User: The target is a zinc finger CGNR domain-containing protein from Alphaproteobacteria.

Target sequence: MIQPATDPRSYATHPPLALGGALCLDFINTTAWRGDPARSAERLHDYAELVHWATGLELIDTRSAALLLDEAEAKVRAAEQVHGLALRLRGEIEQALDPAHAGLARLVEAEALLRDIERVGQLVDTGAARIHHWHPSGSPPDLRLPLLPVAVSVLELVASRRRYHLRRCADPSCGWVFLDETRNQSRQWCSMEGCGNRAKARAHYARRKARG

Starting minibinder: QEPFTEEDLEYLLSYFKLLMKIFKPRKLPSGIPLIRREFKELIEEGGFSSKYIRRFLRDSDDDDEEEEEEEEEEE

Modelled complex:
């Protein structure tokens, strides 16, 4: 199936922008234009793009990425299964962070992955409190490695009051999410250079048309 | 924000314990204090007391005997 993408570029050549303020939100934002069905596009269209996404955010190094891509080529069905897991995990995270849920949604996929953590990966201290780098636990590498930092991130966010700063981009077509950690809770867009500038341009044009 | 239910607390505690099992053996000092502080603040906003939270943190399988030495750092 061909993705009806407004931005078909691979994460290998166009690394993701870390605009969410938490890694699990950057993972949600791998769907482009979530609020516009005509423009909505899946950026994680296969397992390789998941690896490129993780590498672009420096969650794994380039050597580990190469080992994962080699293993994915050797084990095509296993790679397809992990790609499916990634999409299920993204949906689970979206649901768990949805304000419309009265209670806390269970993080079944994230918990299952983290219970198997020793088999999958080894955490490396980068000095950054909220960003964690990972190495494979063994050879061949477990294909789930790029998802470990995402699973940790969602538990960190759910178990933190930071979750109450979650905002959806004010551009209704965008649909991206982020943590508004500004002092006065004033961040409206995922990016001023992108969605913010487009909103200002539309408002200017609309005012000119209304006067005419 | 409405108070957490007992079920909500149970899920949050299970997530906190899992995070501790991941970080504690790896001795990531920059992460553990932050996670504990943020968890404590969340639970207090959800309607549970600091005393309840502190007892839970001490009674977990991740007991850390080093916590007894923190009294000397107030000065």

All structures and binding effects here are computed, not measured.

The first variant swaps binder D to H at position 8, Y to R at 15 and E to W at 38. On the target, D8 touches L104, Y15 hydrogen-bonds to L107 and E111 beside L155 and V158, and E38 pairs with R130. Would these swaps disrupt binding?

Expert: Yes, predicted binding is severely disrupted, and no reliable pose emerges. Losing the tyrosine's packing or the salt bridge may be responsible. The starting design remains the parent.

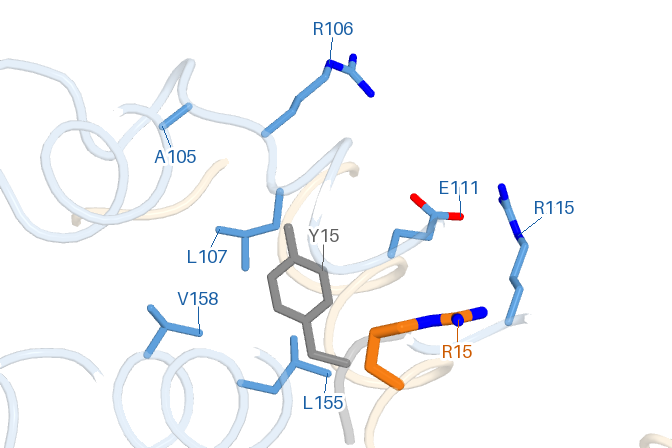
Y to R at position 15 near target L107, E111 and L155, with the old side chain gray, the new orange and target residues blue. Dashes in these pictures mark polar contacts in a single prediction; a bond that most other predictions lack is treated as absent in the text.

User: Next come R to S at position 26, L to F at 28 and E to S at 38. R26 and E38 form salt bridges with target E118 and R130, while L28 rests on target L123 and D125. How would you characterise the impact?

Expert: The bound state is predicted to be destabilised. The binder's placement is uncertain, but serine at 38 is probably too short to reach target R130.

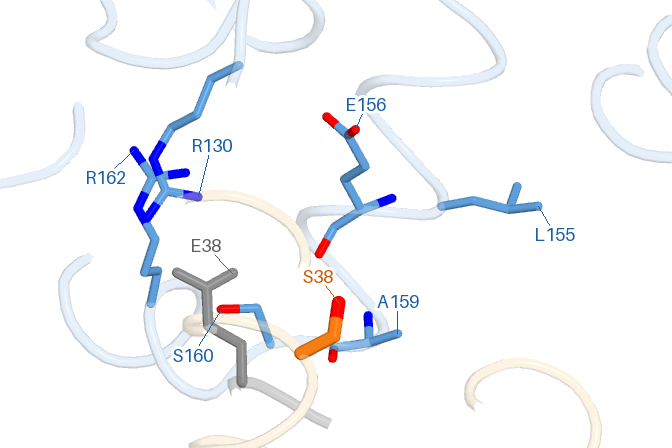
E to S at position 38, overlaid on the parent's pose, near target R130 and S160.

User: Take Y to E at position 15, E to L at 38 and E to F at 45. Their original target partners include E111, R130 and R161, respectively. Does this strengthen the binder's hold?

Expert: No, modelled binding gets much weaker, with no dependable pose. Glutamate at 15 may repel target E111 while leaving the neighbouring hydrophobic surface uncovered.

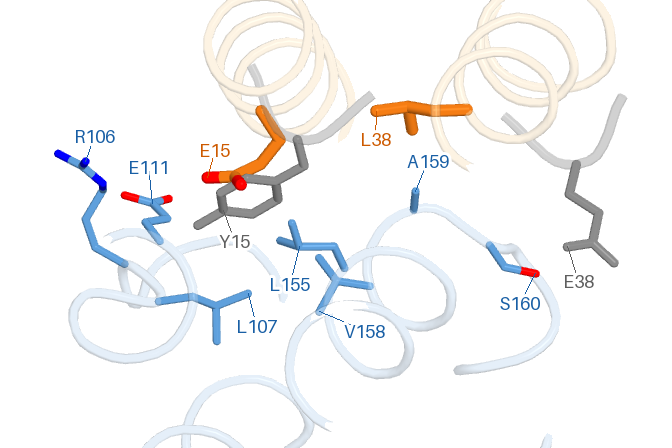
Y to E at position 15 and E to L at 38, with target E111, L155 and S160.

User: Consider D to E at position 8, R to H at 26, L to Q at 28 and E to A at 45. The old residues touch target L104, E118, L123 and R161, respectively. Which binds more tightly, variant or parent?

Expert: The variant does in the predictions, so it becomes the parent. E8, Q28 and A45 still lie against target L104, L123 and R161, while H26 has no stable partner. The salt bridges to target E118 and R161 disappear, so the contacts don't explain the gain.

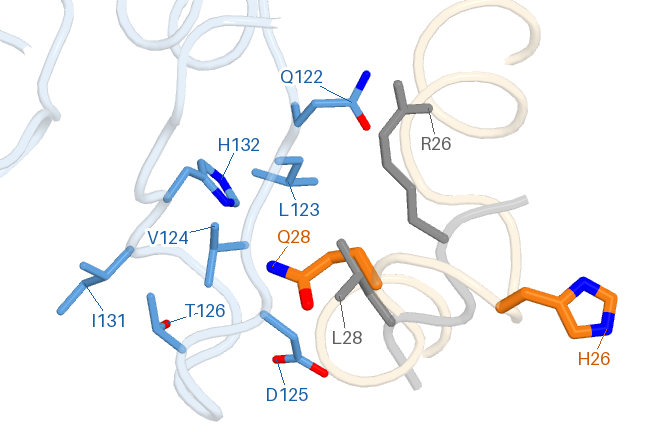
L to Q at position 28 and R to H at 26, near target Q122, L123 and D125.

User: What verdict would you give Q to E at position 28, F to L at 39 and E to Y at 41? Q28 rests on target L123 and D125, while F39 and E41 only graze target A159 and R161.

Expert: Unfavourable; predicted binding goes down. L39 and Y41 settle against those grazed residues, but E28 disengages, perhaps repelled by target D125. Binder L34 and E38 also lose target R130.

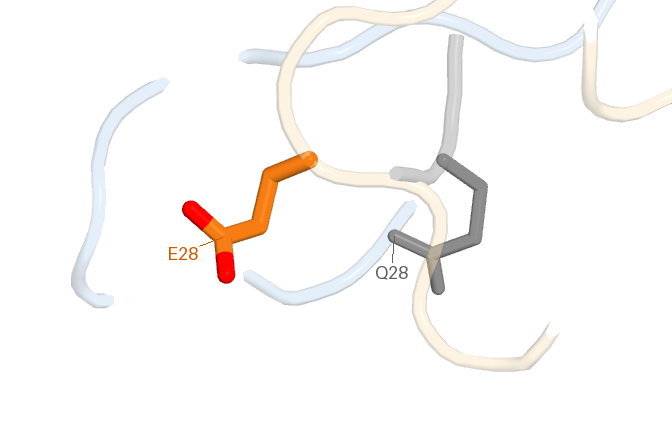
Q to E at position 28, with the parent overlaid on the new pose.

User: Now Y to H at position 15, L to I at 18 and E to D at 41. On the target, Y15 contacts L107, E111, L155 and V158, L18 covers L114 and L155, and E41 brushes R161. Would this disrupt binding?

Expert: Yes, computed binding falls sharply. I18 keeps leucine's partners, and D41's backbone hydrogen-bonds to target R161. H15 still bonds to target E111 but loses V158 and the L107 backbone bond, suggesting it lacks tyrosine's reach. Contacts with target R130 vanish too.

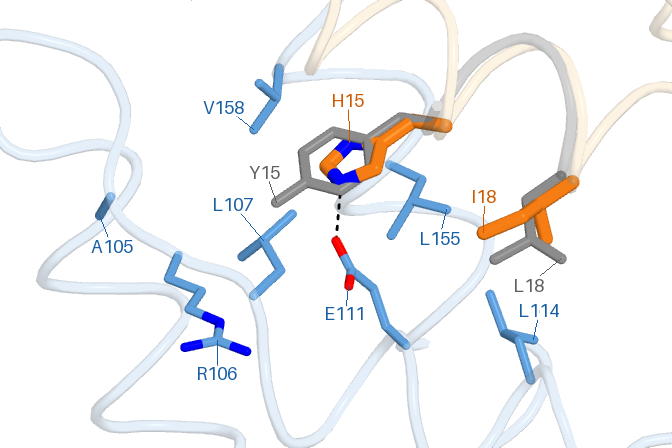
Y to H at position 15 and L to I at 18, near target L107, E111, L114 and L155.

User: Next are Q to R at position 1, L to Y at 18, L to D at 34 and A to P at 45. On the target, Q1 skims Y164, L18 covers L114 and L155, L34 meets A129 and R130, and A45 meets R161. What happens to the bound state?

Expert: It is predicted to be greatly destabilised, leaving no trustworthy pose. Tyrosine may crowd its site, aspartate may sacrifice packing, and proline may distort the binder's second helix.

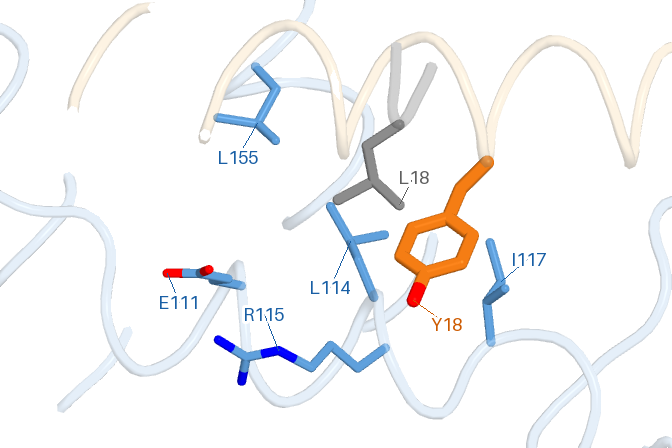
L to Y at position 18, near target L114, R115 and L155.

User: Do Y to I at position 11 and G to N at 31 strengthen the hold? Y11 leans on target R106, and G31 hardly reaches target A129.

Expert: Yes, predicted binding strengthens, and both swaps carry forward. I11 touches target L104 as well as R106, and N31 meets target I131. Binder E8 and S14 gain hydrogen bonds to the target's L104 backbone and R106. The smaller isoleucine may let the first helix sit closer to that loop, though either swap could be responsible.

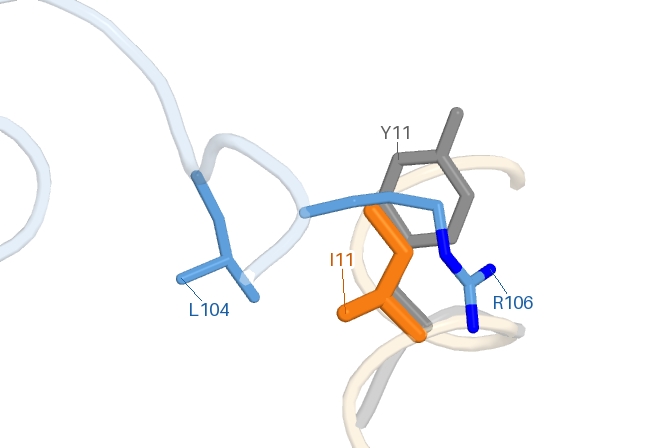
Y to I at position 11, beside target L104 and R106.

User: Try I to M at position 22, F to M at 23, N to S at 31 and L to F at 42. On the target, I22 touches L114 and I117, F23 touches L123 and V152, N31 meets I131, and L42 spans A159 to R161. Does variant or parent bind more tightly?

Expert: The parent, by a wide predicted margin. The variant cannot be placed reliably. Flexible methionines may fill the hydrophobic patch less well, and phenylalanine may be too bulky at 42.

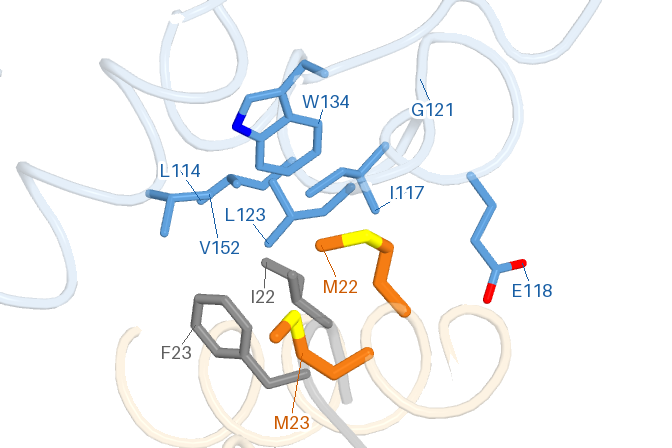
I to M at position 22 and F to M at 23, near target L114, I117, L123 and V152.

User: What is your verdict on Y to D at position 15, L to K at 18, S to L at 30 and A to L at 45? Y15 and L18 share target L155, S30 hydrogen-bonds to target D125, and A45 touches target R161.

Expert: Very unfavourable; expected binding drops steeply, and the pose is unresolved. Putting charges against the target's leucines is a likely cause.

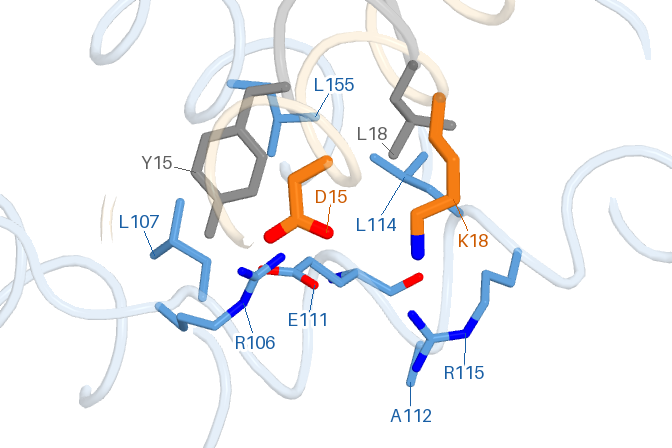
Y to D at position 15 and L to K at 18, overlaid on the parent's pose, near target L107, L114 and L155.

User: Would F to I at position 4, P to A at 25 and S to E at 30 disrupt binding? F4 grazes target Y164, P25 has no lasting contact, and S30 engages target D125 and G127.

Expert: No, they enhance predicted binding, making this the parent. The new residues hardly touch the target, but binder H26 now hydrogen-bonds to target E118, and binder Q1 to target R161. Removing proline may relax the first helix and reposition H26, though that swap is never tested alone.

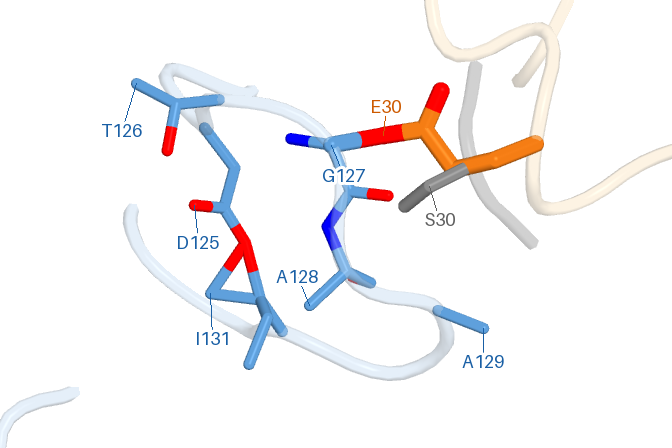
S to E at position 30, near target D125, T126, G127 and A129.

User: How would you characterise F to W at position 23 with I to K at 35? F23 sits on target L123, and I35 on target E156.

Expert: The modelled bound state is strongly destabilised. W23 keeps target L123, adds V152 and hydrogen-bonds to E156, but K35 finds no steady partner. Binder Q1 and H26 lose their new hydrogen bonds, so the larger ring may be shifting the binder.

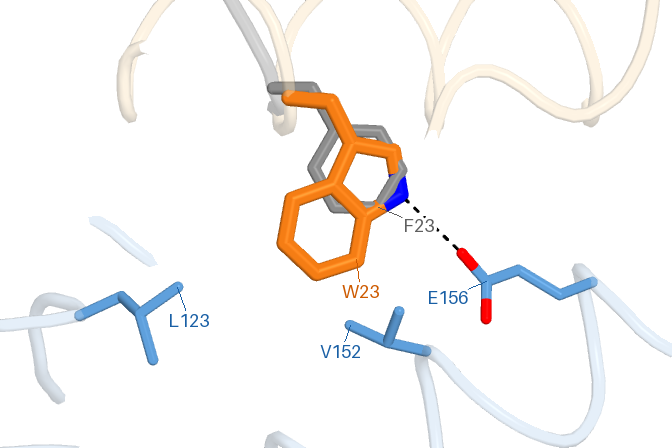
F to W at position 23, with target L123, V152 and E156.

User: Do Q to W at position 28 and F to M at 39 tighten the grip? Q28 touches target L123, and F39 just brushes target A159.

Expert: No, predicted binding gets weaker. W28 keeps target L123 and hydrogen-bonds to H132, while M39 stays peripheral. Packing elsewhere shifts, growing at target I117 and A159 but thinning at E118 and E156, so the contacts offer no clear cause.

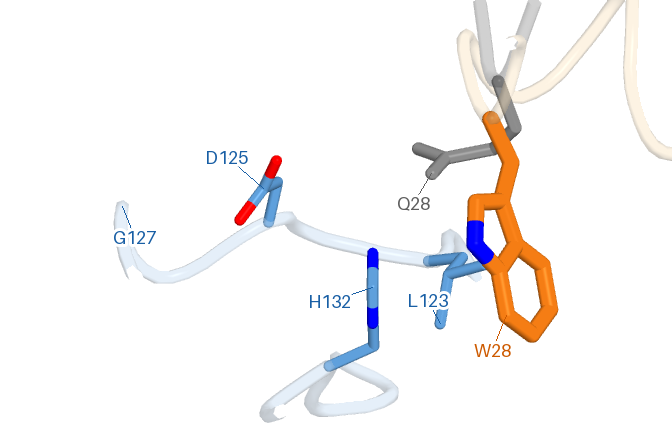
Q to W at position 28, near target L123, D125 and H132.

User: Consider E to V at position 2, E to P at 6 and K to N at 27, where no old residue steadily touches the target. Which binds more tightly, variant or parent?

Expert: Neither; the predictions look equivalent, and the parent stays. The new residues also lack stable target contacts, which probably explains the tolerance.

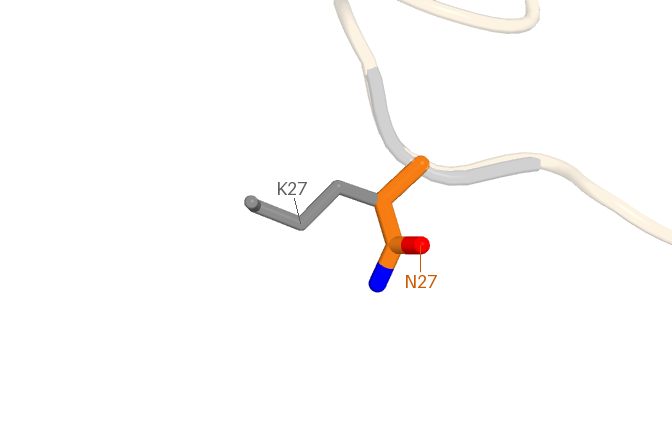
K to N at binder position 27.

User: What verdict would you give L to Y at position 19 and I to R at 35? Both old residues lie against target E156, and L19 also touches target L155.

Expert: Strongly unfavourable; computed binding goes far down. Y19 hydrogen-bonds to target E156 and R35 forms a salt bridge with it, but Y19 trades target L155 for V152, and binder H26 loses target E118. The new polar bonds apparently cannot repay the disturbed packing.

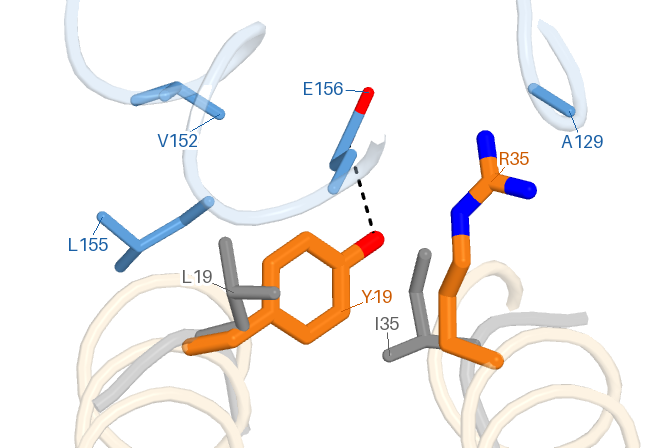
L to Y at position 19 and I to R at 35, near target V152, L155 and E156.

User: Which design is best overall, and what does this target want?

Expert: The best is the current parent, predicted to bind far better than the start. It carries I4, E8, I11, A25, H26, Q28, E30, N31 and A45.

Final sequence: QEPITEEELEILLSYFKLLMKIFKAHKQPENIPLIRREFKELIEAGGFSSKYIRRFLRDSDDDDEEEEEEEEEEE

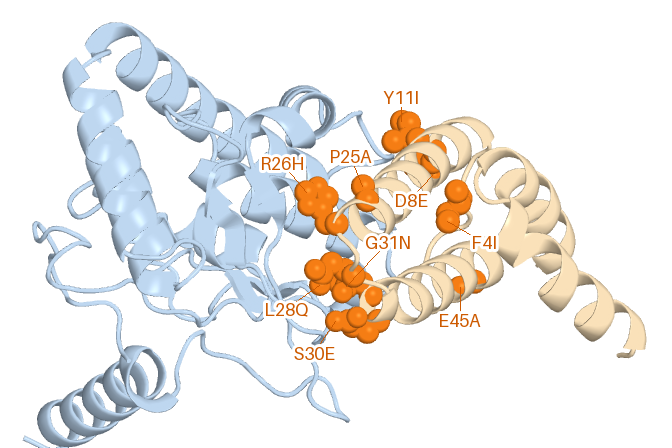
The final complex, with the target pale blue, the binder pale orange and side chains that differ from the start as orange spheres.

The predictions favour a hydrophobic face on the binder's first helix, with I11, L12, L18, L19, I22 and F23 covering target L104, L114, I117, L123, L155 and V158. They favour tyrosine at 15, which both packs and hydrogen-bonds, and polar E8, S14 and H26 around the edges. On the second helix, they favour glutamate at 38 to pair with target R130, and aliphatic residues at 34, 35 and 42.

They disfavour variants with charges at 15, 18 or 35, larger aromatics at 18, 19 or 23, or an acidic or aromatic residue at 28, sometimes despite added hydrogen bonds. Because the swaps always come in groups, each positional preference remains an inference.